# A nanobody on a Pelagicoccus response regulator

The starting design is a nanobody that lies across a helical face of its target, a response regulator from an unclassified Pelagicoccus (possibly just one domain). All structures and shifts in binding here come from computation, not experiment.

Target: MERLNGNRDGEKDTMLEEKSKGRRVLLVEDDKNQRRMCSIAFKLKFPQHEMKAAGTAREALEIAREFRPNVILVDFGLPDMDGCELCGCLRGEAGLSDSIVISLSGRGEPADFRRSENAGFTRHMVKPPDLDLLESWFHD

Starting nanobody: EVQLVESGGGLVQAGGSLRLFCAASGFTISSDFMAWLRQAPGKRREWVALITTGGKTFYADSVKDRFTISRDNAKNTVSLQMNSLKPEDTAIYFCARIGRGPGTLWGQGTQVTVSS

Modelled complex:
Amino acid sequence: MERLNGNRDGEKDTMLEEKSKGRRVLLVEDDKNQRRMCSIAFKLKFPQHEMKAAGTAREALEIAREFRPNVILVDFGLPDMDGCELCGCLRGEAGLSDSIVISLSGRGEPADFRRSENAGFTRHMVKPPDLDLLESWFHD
Amino acid sequence: EVQLVESGGGLVQAGGSLRLFCAASGFTISSDFMAWLRQAPGKRREWVALITTGGKTFYADSVKDRFTISRDNAKNTVSLQMNSLKPEDTAIYFCARIGRGPGTLWGQGTQVTVSS
């Protein structure tokens, strides 16, 4: 939601409260159908939030600069970059150091959780994303 | 107490058809989006089909026009009709709940094997 930045009533808190209800989520997943189906499910389940999706790490960085996501889901296996490397790029290059960055894996092996922790991801989740669990993390 | 149980899997020849069923217990599916996913050997689990509470359906491109997801709220079931099956459709098929209620829920899966 866009508001005039004129401070007519002087209340930044009202604008912040409205923004804090809607989160911006970026999904980075190389499979077009998986991106589409996850995005549909997310939008229908949580109409107050917004999800955008990228199929490559480069596209994700481009989207992140304008979209400014609060939460980013990153597949480990992307076609152009390791998801762990993208995590670092998003926090540094895209200026999203405070974002929740969640790694996604297909199997959820203990090694996947260790890989996620070592790379500095905030959380790890097995694909397909548990949408309720994801949303529960928006308010930590 | 809350669970999804898939059935109807098996061995079928390429070009054949198979119908999968998913029975929900401990909750009513009428308020939930329901989905089918599959996992082939050595591959990640992928979305196959989605059906909304209102009956609107969505499909992965690889199964579009061959597979049909449907729901029967009176029987508390979801089904997946699979026609013109290909060896590439060989996978464990899972039913999932994507509702507004707590927790994404998964079944144990049913094996579909398509022989050439």

Numbering is sequential along each chain, not by an antibody scheme. Binder Phe33, Leu50 and Phe58 cover target Leu44 and Ile40, while framework Trp47 rests on target Gln34, Met37 and Ala41. Binder Arg44 forms a salt bridge with target Glu29, and CDR3 reaches target Lys45 and Asp132. Each trial edits the baseline, the best nanobody so far.

## CDR3 and the helical face

Problem: How does p.Gly103Ser, in CDR3, compare with the start?

Solution: It is superior by the score and becomes the baseline. Both glycine and serine make a backbone hydrogen bond to target Asp132, so the contacts leave the gain unexplained.

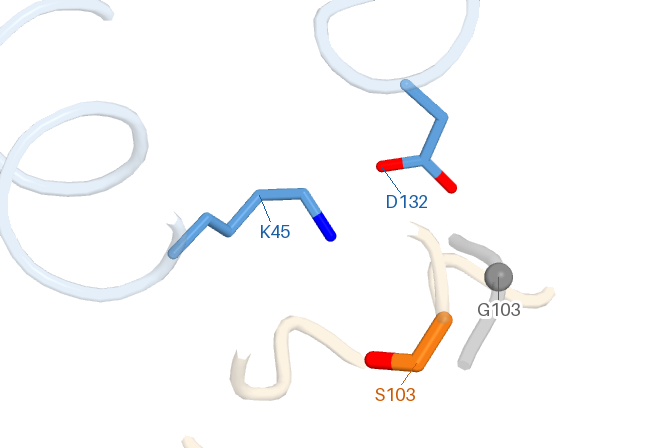
Edit p.Gly103Ser near target Lys45 and Asp132, with the old side chain gray, the new one orange and target residues blue. Throughout, dashed lines are the polar contacts of just the one model drawn; the description keeps to bonds found in a majority of the models.

Problem: What follows from p.Phe33Val in CDR1 with p.Tyr59Glu in CDR2?

Solution: The pair is inferior by the score. Phe33 lies against target Leu44, which the shorter valine hardly reaches. Glu59 keeps tyrosine's backbone hydrogen bond to target Arg36, and binder Asp61 gains a salt bridge there, but binder Trp47 leaves target Cys38. Reduced hydrophobic cover may contribute, though neither edit is isolated.

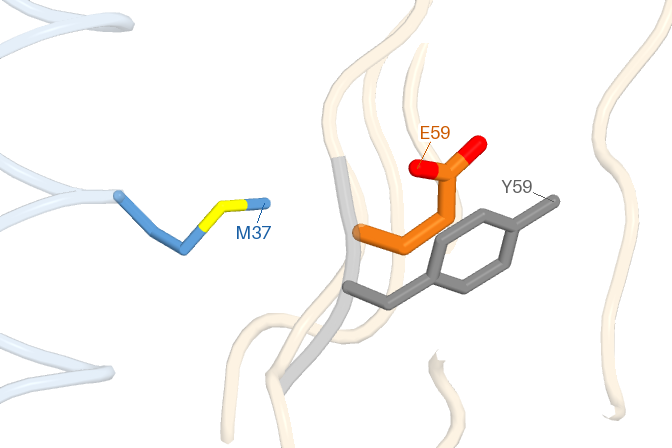
Edit p.Tyr59Glu with target Met37.

Problem: How does p.Tyr59Arg fare together with p.Ile98Val in CDR3?

Solution: By the score, this design is far inferior. The backbone bond from position 59 to target Arg36 survives. Ile98 fits against target Ala41, Leu44 and Lys45, whereas valine, one carbon smaller, only grazes Lys45. Binder Gly101 also loses its backbone bond with Lys45. Looser packing is a plausible cause, but Arg59 may share responsibility.

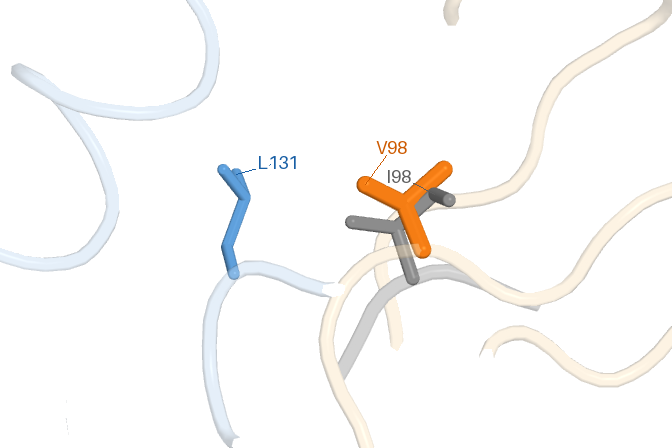
Edit p.Ile98Val with target Leu131.

Problem: What happens with p.Phe58Ile in CDR2 and p.Arg100Tyr in CDR3?

Solution: The result is far inferior by the score. In the baseline, Phe58 covers target Ile40, while Arg100 hydrogen-bonds to the backbone of target Leu44 and leans on Pro47. The variant cannot be placed reliably, so its contacts offer no explanation.

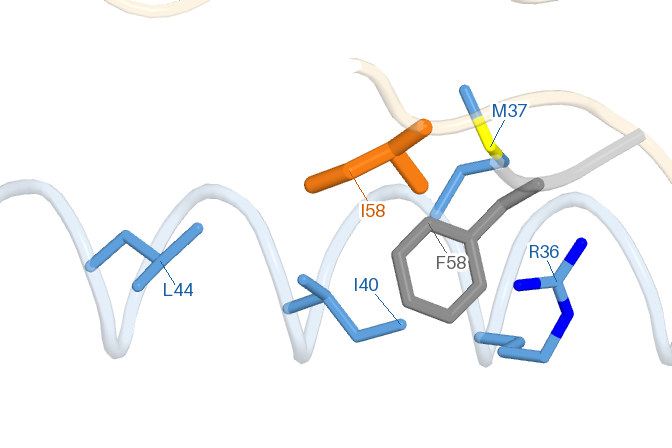
Edit p.Phe58Ile with target Arg36, Met37, Ile40 and Leu44.

Problem: How do p.Phe58Pro and p.Ser103Leu perform together?

Solution: They are far inferior by the score. Proline still meets target Ile40, but Leu103 loses serine's backbone bond to target Asp132 and merely brushes Asp130. The nanobody shifts, and its Trp47 stops packing against target Gln34. Proline's constrained backbone or leucine's bulk could be responsible.

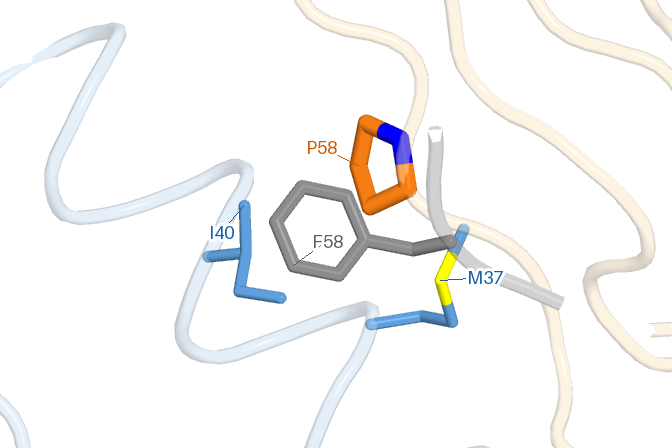
Edit p.Phe58Pro with target Met37 and Ile40.

## Around the CDR3 tip

Problem: What is the effect of p.Lys56Ser in CDR2 with p.Gly99Ala in CDR3?

Solution: This pair is superior by the score, and both edits join Ser103 in the baseline. Neither lysine nor serine at 56 touches the target consistently, and Ala99 retains glycine's backbone hydrogen bond to target Lys45. Alanine might steady the loop, but the contacts do not show which edit helps.

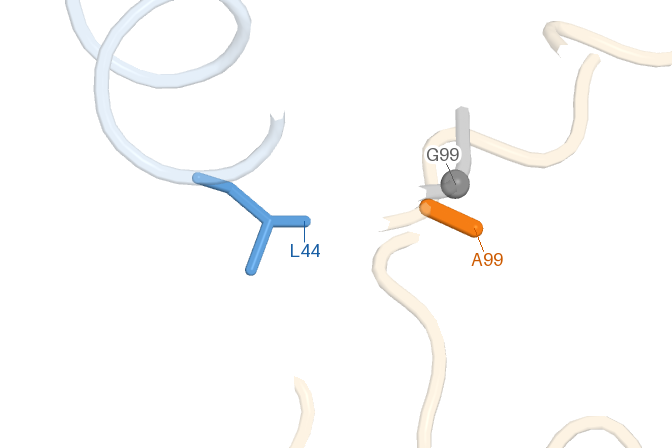
Edit p.Gly99Ala with target Leu44.

Problem: How does p.Arg100Gly do on its own?

Solution: The score marks it as far inferior. Arginine's long side chain rests on target Pro47; glycine gives that up and makes a backbone bond to target Asp132 instead. The nanobody moves, and its Phe33 leaves target Ile40. Arginine therefore seems to help position the loop.

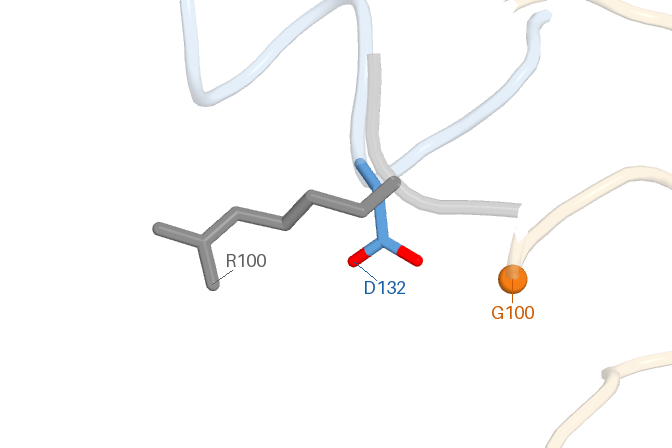
Edit p.Arg100Gly with target Asp132.

Problem: What does p.Gly101Gln do at the neighbouring position?

Solution: It is far inferior by the score. Gly101 hydrogen-bonds through its backbone to target Lys45, while glutamine makes no lasting contact. Binder Pro102 also comes away from target Asp132. The loop may need a backbone shape that glycine adopts most easily.

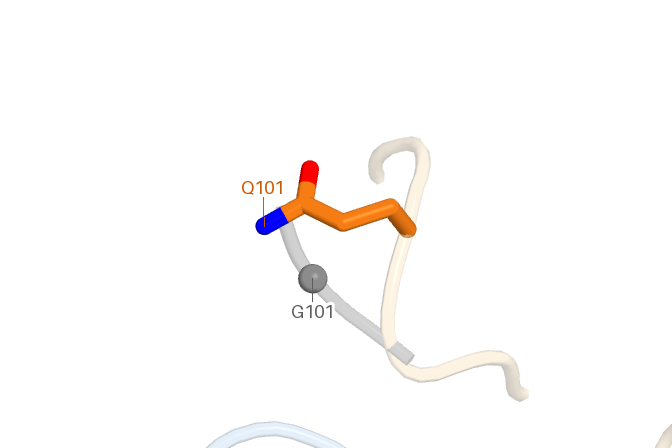
Edit p.Gly101Gln, with no target residue near enough to draw.

## The hydrophobic patch and its rim

Problem: What comes of p.Phe33Tyr with p.Ile98Trp?

Solution: By the score, the combination is far inferior. Baseline Phe33 covers target Ile40 and Leu44, and Ile98 sits against target Ala41, Leu44 and Lys45. The variant's placement is too uncertain to interpret. Tryptophan might crowd the space isoleucine fills, but this trial alone cannot separate the edits.

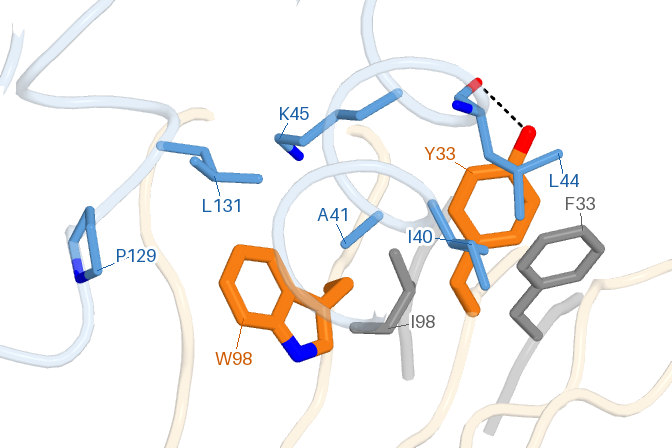
Edits p.Ile98Trp and p.Phe33Tyr with target residues including Ile40, Ala41, Leu44 and Lys45.

Problem: How does p.Phe58Ala fare alongside p.Ser103Trp?

Solution: This design is far inferior by the score. The Phe58 ring spans target Arg36, Met37 and Ile40, while alanine reaches only Met37. At 103, serine in this baseline only skims target Lys45 and Asp132, and tryptophan does no more. Losing the ring's broad surface is a likely cause, although it is not tested alone.

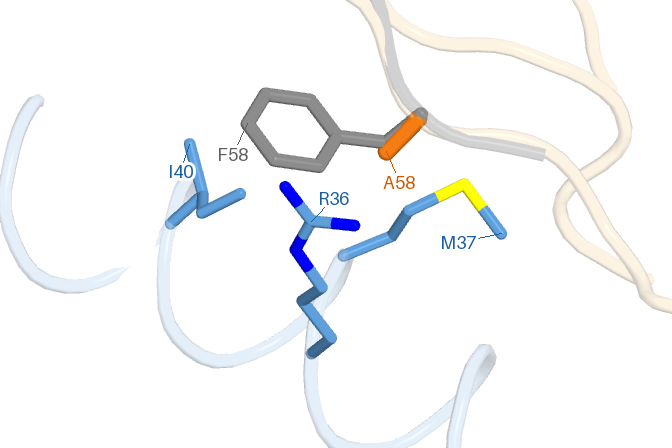
Edit p.Phe58Ala with target Arg36, Met37 and Ile40.

Problem: What happens when p.Phe33Tyr accompanies p.Pro102His in CDR3?

Solution: The pair is superior by the score, and both edits enter the baseline. Tyrosine preserves the aromatic contact with target Ile40 and Leu44. Pro102 lies against target Phe46 and Asp132; histidine instead makes a backbone hydrogen bond to target Lys45, as binder Ala99 and Gly101 lose theirs. Neither edit can take sole credit, but the tolerance of Tyr33 casts suspicion on Trp98 in the earlier pairing.

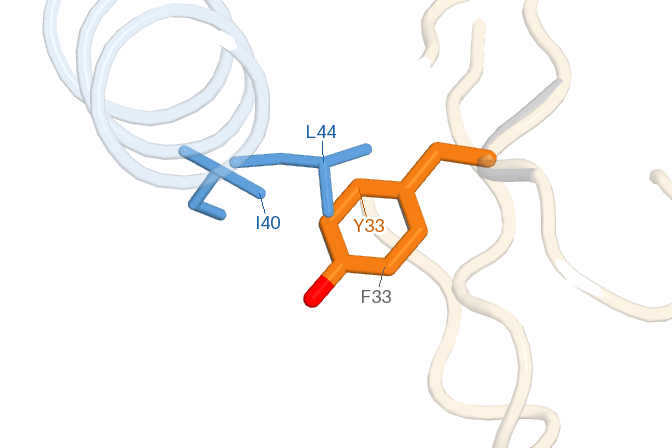
Edit p.Phe33Tyr with target Ile40 and Leu44.

Problem: What results from p.Arg100Asp?

Solution: Aspartate is far inferior by the score. It loses arginine's contact with target Pro47 and scarcely touches target Leu44 and Lys45. As with glycine, lost reach is a plausible explanation, and the reversed charge may matter too.

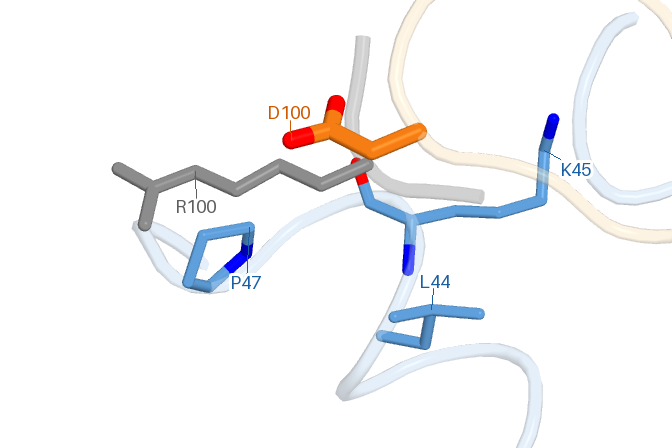
Edit p.Arg100Asp with target Leu44, Lys45 and Pro47.

## CDR3 and CDR2 side chains

Problem: How do p.Gly101Ile and p.Ser103Arg compare with the baseline?

Solution: Together they are inferior by the score. Gly101 now only grazes target Lys45, and isoleucine has no stable contact. Arg103 lies against target Asp132, which serine hardly touches, yet no salt bridge appears despite the opposite charges. Branched isoleucine may restrict the loop, though the edits cannot be separated.

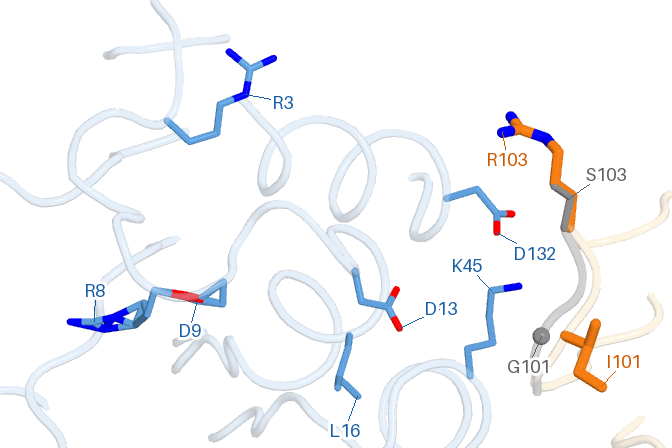
Edits p.Ser103Arg and p.Gly101Ile with target residues including Asp13, Leu16, Lys45 and Asp132.

Problem: What about p.Gly101Asn alone?

Solution: Asparagine is inferior by the score, even though it turns glycine's faint contact with target Lys45 into a hydrogen bond between backbones. The contacts do not explain this. A preference for glycine's flexibility would fit all three replacements tried here.

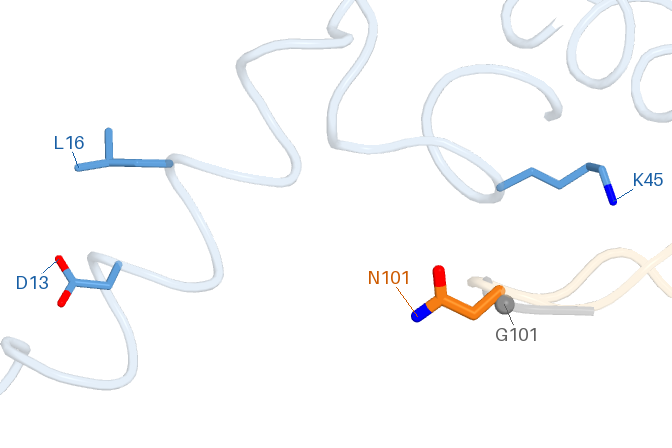
Edit p.Gly101Asn with target Asp13, Leu16 and Lys45.

Problem: What follows from p.Leu50Phe in CDR2 with p.Ala99Trp?

Solution: The score rates the pair far inferior. Baseline Leu50 nestles against target Met37 and Ile40, and Ala99 lightly touches target Leu44 and Lys45. No dependable arrangement emerges for the variant. Both side chains grow, so crowding at either position is possible.

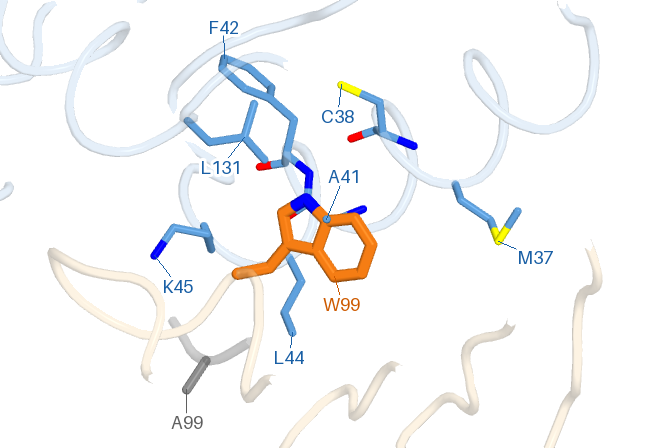
Edit p.Ala99Trp, overlaid on the baseline pose, with target residues including Ala41, Leu44 and Lys45.

Problem: How does p.Thr104Asn, in CDR3, fare?

Solution: It is inferior by the score. Threonine hydrogen-bonds to target Lys45 and Asp132, with a backbone bond to Asp132 as well. Asparagine keeps the Lys45 and backbone bonds and packs against Lys45, but loses the side-chain bond to Asp132. Threonine's hydroxyl seems better placed to link the two.

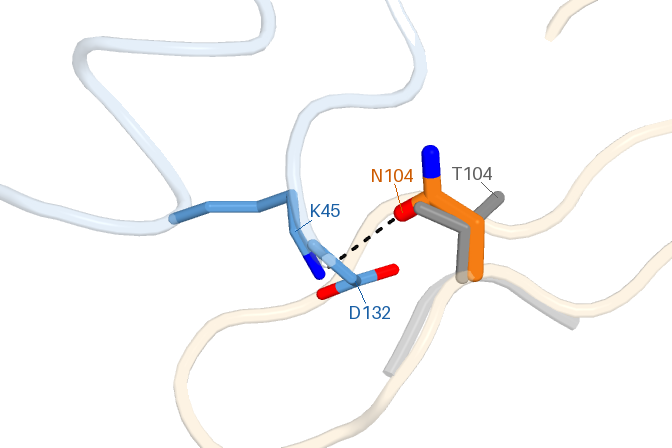
Edit p.Thr104Asn with target Lys45 and Asp132.

## What this target wants

The best design carries p.Phe33Tyr, p.Lys56Ser, p.Gly99Ala, p.Pro102His and p.Gly103Ser. It is far superior to the start by the score, and its interface is predicted with confidence.

Best nanobody: EVQLVESGGGLVQAGGSLRLFCAASGFTISSDYMAWLRQAPGKRREWVALITTGGSTFYADSVKDRFTISRDNAKNTVSLQMNSLKPEDTAIYFCARIARGHSTLWGQGTQVTVSS

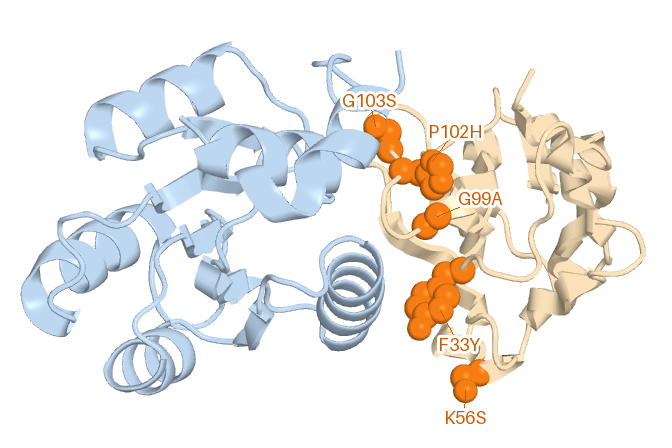
The whole complex, with the target pale blue, the binder pale orange and side chains that differ from the start as orange spheres.

The predictions favor hydrophobic cover over the target's helical patch of Met37, Ile40, Ala41 and Leu44. The binder supplies this with aromatics at 33 and 58 and medium-sized aliphatic side chains at 50 and 98, although these positions are only edited in pairs. Framework Trp47, never edited, extends the cover to target Gln34 and Cys38, while binder Tyr59 and Asp61 hydrogen-bond to target Asn33.

In CDR3, single edits support a long arginine at 100 against target Pro47, glycine at 101, serine over glycine at 103, and threonine at 104 linking target Lys45 and Asp132. Binder His102 adds a backbone bond to Lys45.

The predictions disfavor shortening Arg100 or replacing Gly101 or Thr104. With less certainty about the individual edits, they also argue against shrinking side chains at 33, 58 or 98, and against adding bulk at 50, 98, 99 or 103.